The target is the bacterial ribosomal protein S18 acetylase RimI: MTEIKCSEDYSTIKDLFVEYSRIKGAEGCFVSFDKELEDLKGFYSGGAILVGYEDEIPFGCIAIKMVDDNICEAKRLYIKPEFRGNGYARIMLNSMIAQARELGYKEVCFTTRPDVMEVAYKLYRRMGFEETGYENGIASMRINL
The starting antibody, heavy then light, each chain numbered sequentially: VH: EVQLVQSGAEVKKPGASVKVSCKASGYTFLYDNMYWVRQAPGQGLEWIGEIIIVNDVTNFNEKFKSRATLTVDTSTSTAYLELSSLRSEDTAVYYCAREDGGGYWGQGTLVTVSS VL: DIQMTQSPSSLSASVGDRVTITCKASQNIYRSIAWFQQKPGKAPKGLIYSASNLQSGVPSRFSGSGSGTDFTLTISSLQPEDFATYYCQQDFGAPSTFGQGTKVEIK

Co-folded model of the target and the binder:
């Protein structure tokens, strides 16, 4: 059974975030990561961290960070390798959108690297995210809620 | 168990509209997206469009974009396809399906368009 | 739009034969392909997703392989109940597209 939960299980969350940080090509996504891990509750205050479970086994995560009262940023979308290709990234994105709306935000934004993350970039565009900028290989993406 | 149950067969005249329903059960409706496919008699499968349910975002095959509307009612976990300005070549079986690799399909709805 | 070219259009084979059906995408779709079985008067049934992953309840004689543009569905030992039409579908980009189908007839 697939379940997506707002989690405060920081042990599981740290494990998933650390796994993500070790993927080749993801190194540039982790500026100030030590500060983030130091206080996950405070860093994501006003947002949420979602963990996905299949039969109570964690398969991935996504986080929502407050930018201001109307805008949040999606961060840390990660699916464990053994769970990839099964549509879990789409489920996590849909759950993140639902949670961001429940929290009262009007916009979700994030950044991605289209030339490294071509499959994911295509998924974002198909889900209705719009590219608002591109600089140094990084695309800025947003969607209205 | 996941199920997609569609509305019954329809007979329409050219120029009319049809609205086919697809009621989902056995999963969290917002987790996945819904797409629609049709199959004319003796023909292959033709993708019509999809709806990203959580944010009501739609993508269409250009062939149908001006005539097709996809909606959902989250309170009843039901998706809808409406196709307007019907022609005889729109005669087909219409299916709803989940995007999770296409493992779950509705039983199909025959729409017949004839004078 | 991404075109899926499926071959052959039809084939006849005997029970126990190994059957191979191919699909070629007009551009890189990575592993974003699914395979379906359809019997007359029935909805399509999912067999393979993400190029090689078997759907729940599908017999292990079915397998999928490939990545990029060239993909294959294999039935290792054809059974009488495998008489059907088979379709591939890319779901990498919208609009999603299907191959034209392969009709498998038991000889």
């Amino acid at each position: 059974m697939t379940e997506i939960k707002c989690s405060e299980d920081y042990s599981t969350i740290k494990d998933l975030f650390v796994e993500y940080s070790r993927i080749k090509g993801a190194e540039g996504c982790f500026v100030s990561f030590d500060k983030e891990l130091e206080d996950l509750k405070g860093f994501y205050s006003g947002g949420a961290i979602l963990v996905g479970y299949e039969d109570e086994i964690p398969f991935g995560c996504i986080a929502i960070k407050m930018v201001d009262d109307n805008i949040c940023e999606a961060k840390r979308l990660y699916i464990k390798p053994e769970f990839r290709g099964n549509g879990y990234a789409r489920i996590m994105l849909n759950s993140m959108i639902a949670q961001a709306r429940e929290l009262g935000y009007k916009e979700v934004c994030f950044t991605t690297r289209p030339d490294v993350m071509e499959v994911a970039y295509k998924l974002y565009r198909r889900m209705g995210f719009e590219e608002t900028g591109y600089e140094n290989g990084i695309a800025s993406m947003r969607i209205n809620l | 168990e996941v199920q997609l149950v569609q509305s019954g067969a329809e007979v329409k005249k050219p120029g009319a509209s049809v609205k086919v329903s697809c009621k989902a059960s056995g999963y969290t409706f917002l987790y996945d997206n819904m797409y629609w496919v049709r199959q004319a008699p003796g023909q292959g499968l033709e993708w019509i469009g999809e709806i990203i349910i959580v944010n009501d975002v739609t993508n269409f095959n250009e062939k149908f974009k001006s005539r097709a509307t996809l909606t959902v009612d989250t309170s009843t976990s039901t998706a809808y396809l409406e196709l307007s300005s019907l022609r005889s070549e729109d005669t087909a079986v219409y299916y709803c399906a989940r995007e999770d690799g296409g493992g779950y399909w509705g039983q199909g709805t025959l729409v017949t368009v004839s004078s | 739009d991404i075109q899926m070219t499926q071959s052959p259009s039809s084939l006849s084979a005997s029970v126990g034969d190994r059957v191979t059906i191919t699909c070629k995408a007009s551009q890189n779709i990575y592993r974003s392909i699914a395979w379906f079985q359809q019997k007359p008067g029935k909805a399509p049934k999912g067999l393979i997703y993400s190029a090689s992953n078997l759907q729940s309840g599908v017999p292990s004689r079915f397998s999928g392989s490939g990545s990029g543009t060239d993909f294959t569905l294999t039935i290792s030992s054809l059974q009488p109940e495998d008489f059907a039409t088979y379709y591939c579908q890319q779901d990498f980009g919208a609009p999603s597209t299907f191959g034209q189908g392969t009709k498998v007839e038991i000889k």
Structures and binding changes alike come from computation: whether a swap strengthens, weakens or preserves binding is predicted here, never measured.

## Step 1: heavy V54P with light S50I

In CDR-H2, heavy V54 packs against the target's N94, I97 and A98, and its backbone hydrogen-bonds to R101. In CDR-L2, the side chain of light S50 hydrogen-bonds to the backbone of G85. How would you classify the effect of V54P plus S50I on affinity: enhancing, neutral or detrimental?

Prediction: detrimental, by a large margin. The baseline stays. The model settles on no reliable placement for either new residue, so there are no new contacts to read. One inference is that nonpolar isoleucine cannot replace serine's hydrogen bond; the proline's share is unknown.

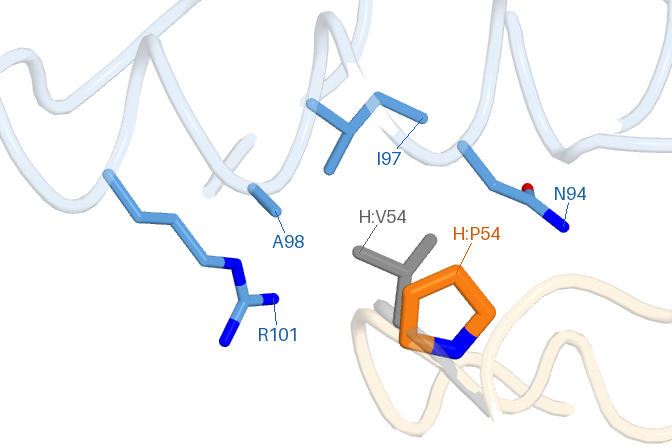
Heavy V54P, old side chain gray and new one orange, with target residues N94, I97, A98 and R101 in blue. Each close-up shows one of several predicted models, with close polar atoms joined by dashes; a bond that most other predictions lack is treated as absent in the text.

## Step 2: heavy V54K with light D91K

Heavy V54 is swapped again, this time for a long, charged residue. In CDR-L3, light D91 forms a salt bridge with the target's R126 and adds a backbone hydrogen bond to it. Which way does binding move?

Prediction: downward, and steeply. The baseline stays. Again the modelled pose is too uncertain to give contacts. Light K91 probably hurts by setting a positive charge where a negative one had faced R126, but the pair cannot show how the blame divides.

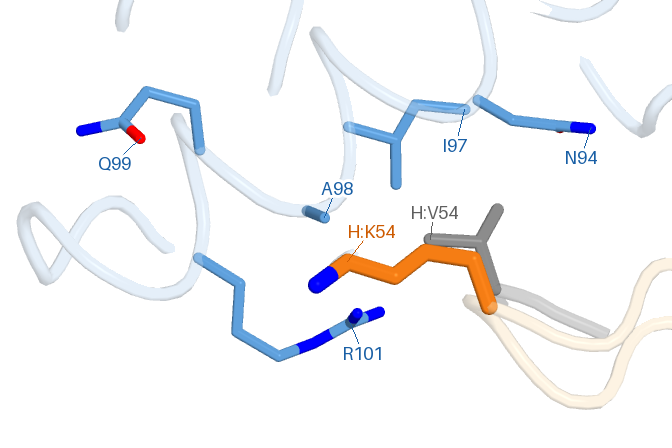
Heavy V54K laid onto the earlier design's pose, near target residues N94, I97, A98, Q99 and R101.

## Step 3: heavy Y31F with light S50N

Heavy Y31, in CDR-H1, packs on the target's I4 and I91. Its side chain hydrogen-bonds to the backbone of I4, and its own backbone bonds to N94. Light S50 still holds the backbone of G85. How would you characterise binding after Y31F and S50N?

Prediction: roughly unchanged binding. The baseline stays. F31 packs on I4 and S95 and keeps the backbone bond to N94, while N50 packs on G85 and bonds to the backbone of R84. Nearby, light Y49 loses its hydrogen bond to N86. Phenylalanine keeps the aromatic ring, which may be why losing the hydroxyl costs little.

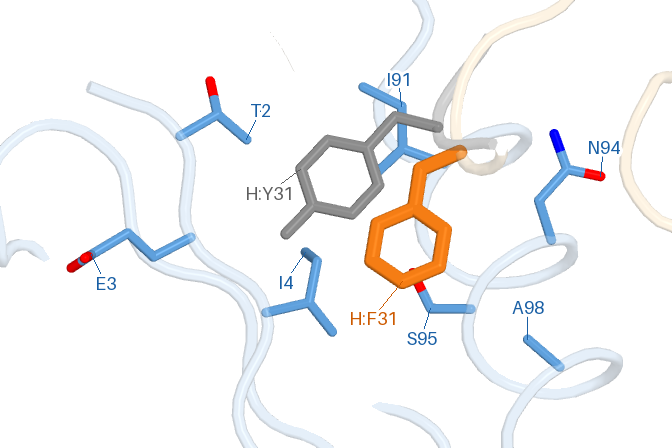
Heavy Y31F beside target residues T2, E3, I4, I91, N94, S95 and A98.

## Step 4: light F92Q

Light F92, in CDR-L3, packs on the target's V119 and K122. This swap comes alone. Is F92Q enhancing, neutral or detrimental?

Prediction: detrimental. The baseline stays. Q92 makes only slight contact with K122 and R126. The likely reason is that glutamine gives up the ring's packing and, being neutral, gains nothing firm in return.

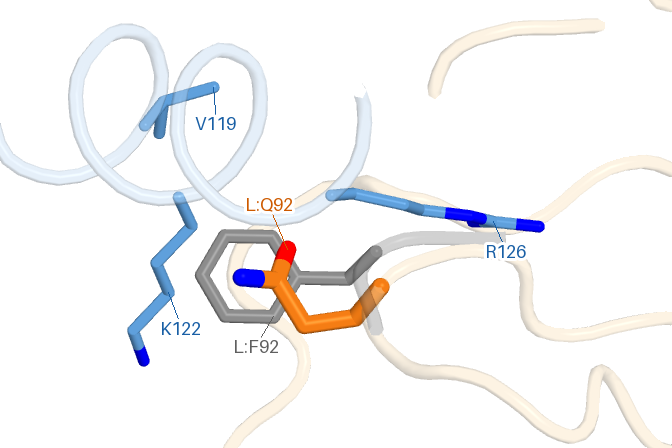
Light F92Q beside target residues V119, K122 and R126.

## Step 5: heavy I52L with light N53S

Heavy I52, in CDR-H2, packs on the target's M127. Light N53, in CDR-L2, hydrogen-bonds to N86. Both swaps look mild. In which direction does binding go?

Prediction: downward, by a wide margin. The baseline stays. L52 still packs on M127, but S53 has no lasting contact. Heavy N55 also loses its packing on I97 and its hydrogen bonds to R101 and the backbone of N144, while heavy L30 gains packing on A98 and heavy N33 on R90. Serine's shorter side chain may explain the lost bond to N86, but the contacts do not account for so large a fall.

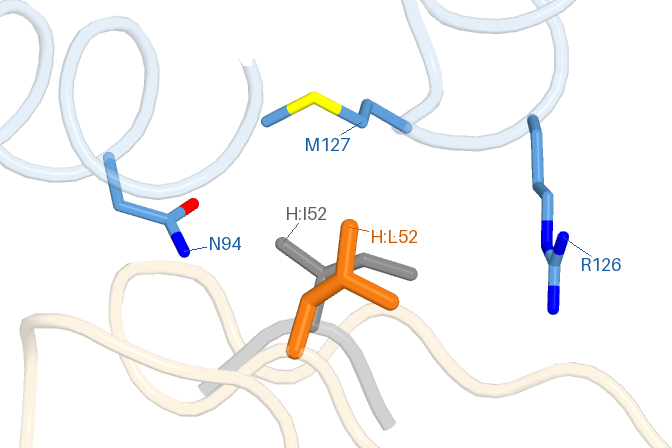
Heavy I52L beside target residues N94, R126 and M127.

## Step 6: heavy G101R

Heavy G101, in CDR-H3, has no steady contact with the target. What happens to binding when this bare position receives a long, positively charged side chain?

Prediction: improved binding. This design becomes the baseline. R101 hydrogen-bonds to the target's T2 and forms a salt bridge with E54. The swap is alone, so the gain belongs to it, and the pairing of opposite charges is a plausible reason.

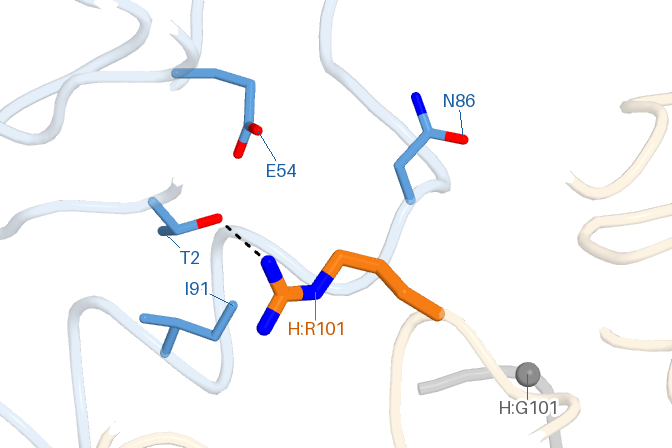
Heavy G101R, with the old binder laid onto the new pose, near target residues T2, E54, N86 and I91.

## Step 7: heavy E50W with heavy V54Y

Both positions lie in CDR-H2. Heavy E50 forms a salt bridge with the target's R126, and heavy V54 fills its place against N94, I97 and A98. Would you classify E50W plus V54Y as enhancing, neutral or detrimental?

Prediction: detrimental, and heavily so. The baseline stays. No dependable pose emerges for either aromatic residue. Tryptophan carries no charge to pair with R126, which probably contributes; the tyrosine's part cannot be separated.

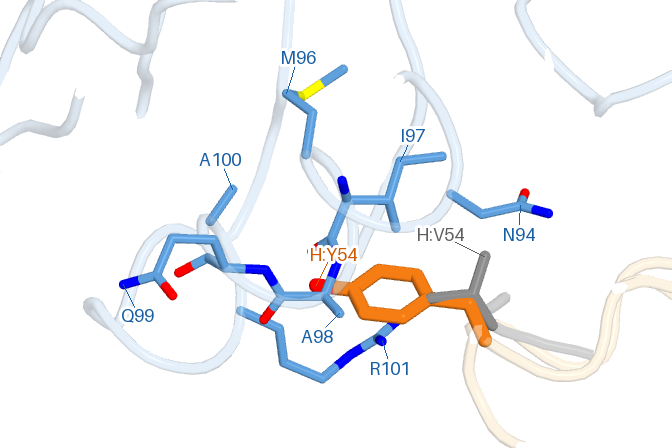
Heavy V54Y laid onto the earlier design's pose, near target residues N94, M96, I97, A98, Q99, A100 and R101.

## Step 8: heavy Y31N with light G93S

In the present baseline, heavy Y31 packs on the target's T2, I4 and I91, its side chain bonds to the backbone of I4, and its backbone bonds to N94. Light G93, in CDR-L3, only grazes R126. Does binding rise, fall or hold?

Prediction: it falls. The baseline stays. N31 keeps only the backbone bond to N94, and S93 touches R126 as lightly as glycine did. Heavy D100 loses packing on G87 and light Y49 on N86, though light S50 now packs on N86. Asparagine is smaller and has no aromatic ring, a likely reason for the loss at heavy 31, though the swaps were not tested apart.

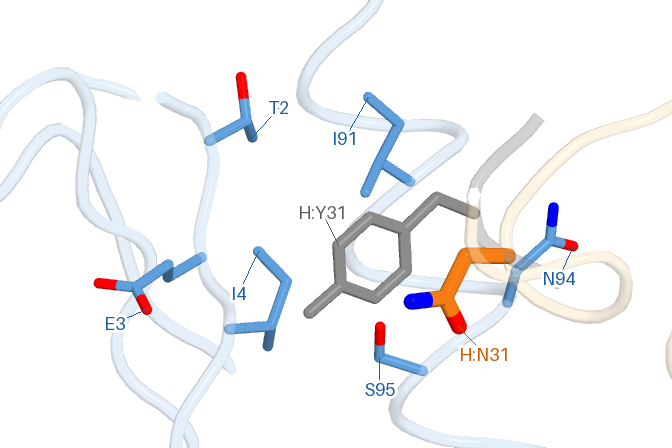
Heavy Y31N beside target residues T2, E3, I4, I91, N94 and S95.

## Step 9: heavy D32Y with light F92D

At the start, heavy D32 in CDR-H1 forms a salt bridge with the target's R90; in the current baseline it merely brushes N94. Light F92 packs on V119 and K122. How would you characterise binding once D32Y and F92D are made together?

Prediction: improved binding. This design becomes the baseline. Y32 packs on I91, and D92 forms a salt bridge with K122, while heavy D100 loses its packing on G87. Aspartate's negative charge suits K122, something neutral glutamine could not offer at this position. Still, the gain belongs to the pair.

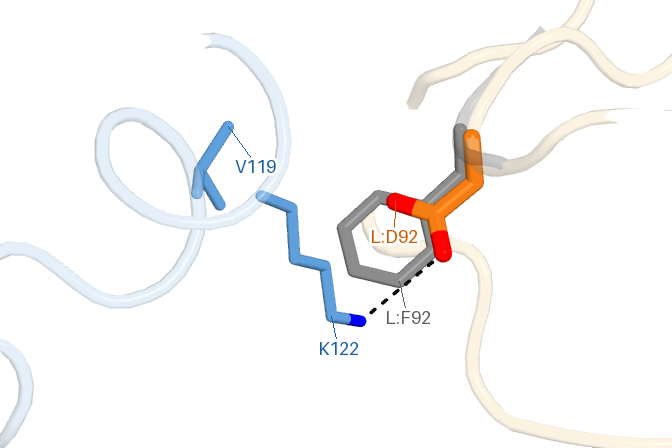
Light F92D beside target residues V119 and K122.

## Step 10: heavy I53T with heavy E99D

Heavy I53, in CDR-H2, has no steady target contact. Heavy E99, in CDR-H3, packs on the target's R90 and forms a salt bridge with it. Are I53T and E99D together enhancing, neutral or detrimental?

Prediction: enhancing. This design becomes the baseline. T53 makes slight contact with N94, and D99 keeps the salt bridge but not the packing. Elsewhere, the backbone of heavy L30 bonds to N94 and heavy Y35 bonds to R90. Heavy N55 trades its contacts with I97, R101 and N144 for a side-chain bond to the backbone of M127. Aspartate probably serves because it keeps the negative charge; which change brings the improvement is unclear.

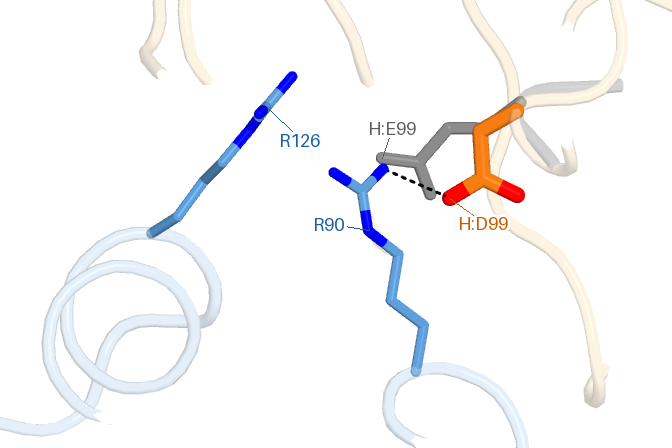
Heavy E99D beside target residues R90 and R126.

## Step 11: heavy Y32K with heavy N55I

Heavy Y32 packs on the target's I91, and the side chain of heavy N55 bonds to the backbone of M127. Which way does binding shift when one becomes charged and the other greasy?

Prediction: downward; binding deteriorates. The baseline stays. K32 still packs on I91, and I55 packs on I97 and L145. Heavy Y31 loses its packing on E3, and heavy Y35 its bond to R90. Isoleucine's nonpolar side chain cannot make asparagine's hydrogen bond, a possible cause, but lysine may share the blame.

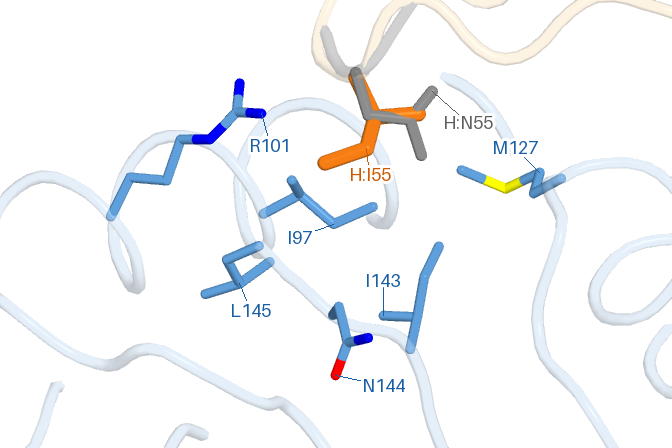
Heavy N55I beside target residues I97, R101, M127, I143, N144 and L145.

## Step 12: heavy M34L

Heavy M34 lies in CDR-H1 but has no steady contact with the target. What is the binding outcome of M34L?

Prediction: about unchanged. The baseline stays. L34 makes no steady contact either. Around it, heavy R101 gains a bond to the backbone of N86, while heavy Y35 and the backbone of light D91 each lose a bond to R90. Both residues are nonpolar and similar in size, which fits a quiet result.

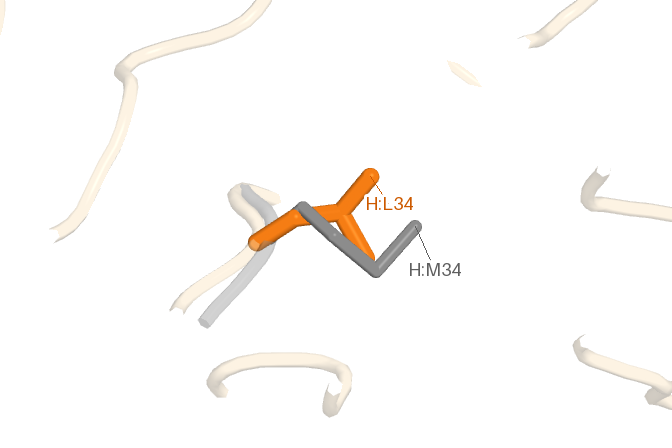
Heavy M34L, with no target residue close enough to be drawn.

## Step 13: heavy D100G with light I29V

Neither heavy D100, in CDR-H3, nor light I29, in CDR-L1, steadily touches the target in this baseline. Enhancing, neutral or detrimental?

Prediction: neutral, or close to it. The baseline stays. The new residues make no steady contact, though heavy R101 gains a salt bridge with E54 and a hydrogen bond to Y88. Those additions bring no clear predicted benefit, and the contacts do not say why.

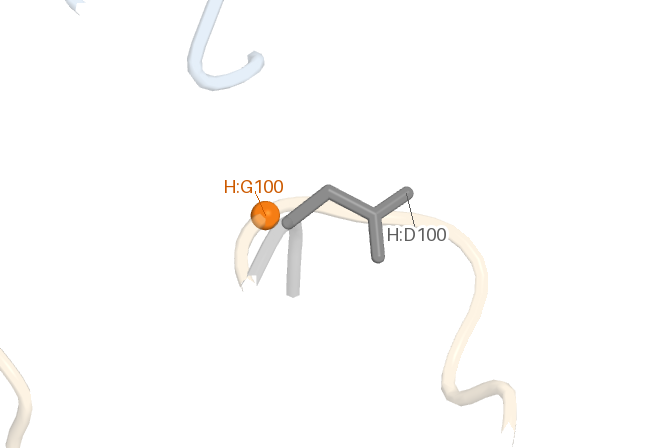
Heavy D100G, with no target residue close enough to be drawn.

## Step 14: heavy N33Q with heavy R101L

Heavy N33, in CDR-H1, hydrogen-bonds to the target's N94. Heavy R101 now bonds to and packs on N86, rather than reaching T2 and E54 as it did when introduced. Does binding change direction with N33Q and R101L?

Prediction: no clear change in direction. The baseline stays. Q33 keeps the bond to N94, perhaps because glutamine has the same polar group as asparagine. L101 has no steady contact. Heavy Y35 gains a bond to R126, while the backbone of heavy Y31 loses its bond to N94.

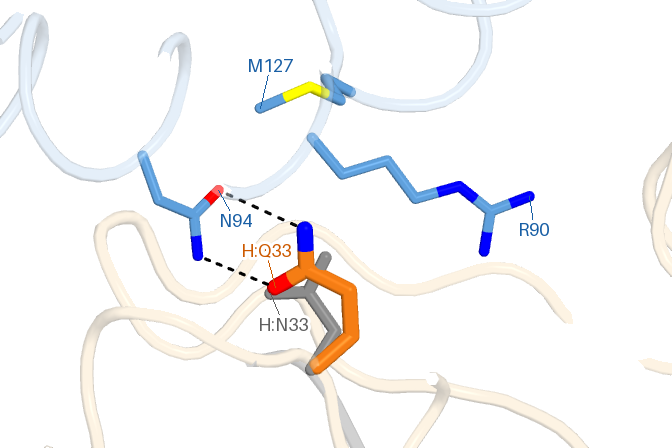
Heavy N33Q beside target residues R90, N94 and M127.

## Step 15: heavy R101G

This swap returns heavy 101 to its original glycine, removing the arginine's hydrogen bond and packing on the target's N86. How would you characterise binding now?

Prediction: about the same. The baseline stays. G101 makes no steady contact. The arginine helped when it first arrived, but its contact with N86 seems to add little in this later design, perhaps because the surrounding interface has changed.

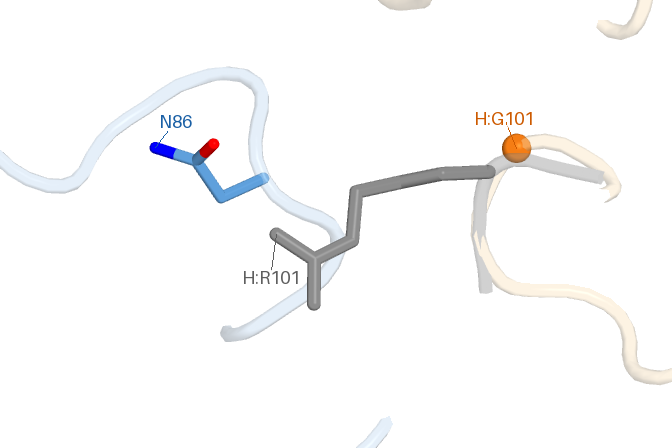
Heavy R101G beside target residue N86.

## What this target wants

The best design is the one from step 10, predicted to bind far better than the start. It carries heavy D32Y, I53T, E99D and G101R, and light F92D: VH: EVQLVQSGAEVKKPGASVKVSCKASGYTFLYYNMYWVRQAPGQGLEWIGEIITVNDVTNFNEKFKSRATLTVDTSTSTAYLELSSLRSEDTAVYYCARDDRGGYWGQGTLVTVSS VL: DIQMTQSPSSLSASVGDRVTITCKASQNIYRSIAWFQQKPGKAPKGLIYSASNLQSGVPSRFSGSGSGTDFTLTISSLQPEDFATYYCQQDDGAPSTFGQGTKVEIK

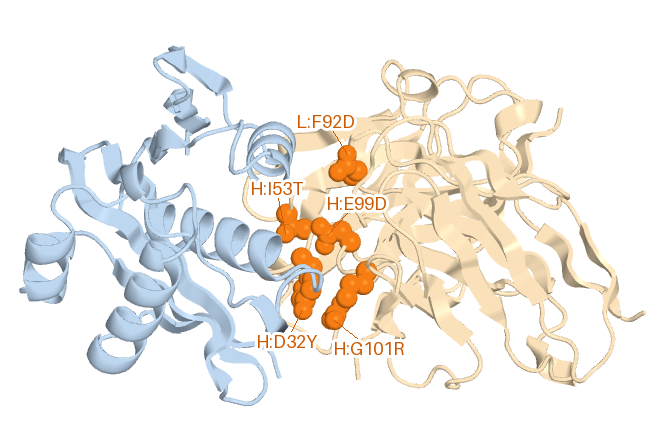
The whole final complex, target pale blue and binder pale orange, with side chains that differ from the start as orange spheres.

The predictions favor negative charge opposite the target's basic residues. Heavy E50 and light D91 pair with R126, heavy D99 and light D91 with R90, and light D92 with K122. Avoid neutral or positive replacements at heavy 50 and light 91, though both failures came in pairs. At light 92, glutamine alone is worse; aspartate arrives with an improvement.

Heavy 31 wants an aromatic ring against I4 and I91: phenylalanine is tolerated, while asparagine accompanies a loss. Heavy 32 does well with tyrosine on I91. Heavy 54 seems to want a modest nonpolar side chain such as valine beside N94, I97 and A98; proline, lysine and tyrosine each coincide with a large drop, always with a partner swap.

Polar side chains suit heavy 33, facing N94, and probably heavy 55 and light 53. Light 50 appears to accept serine or asparagine, with isoleucine doubtful. Heavy 34 and 100 and light 29 look permissive. Heavy 101 gains from arginine early on, yet later tolerates glycine, so its value depends on the rest of the design.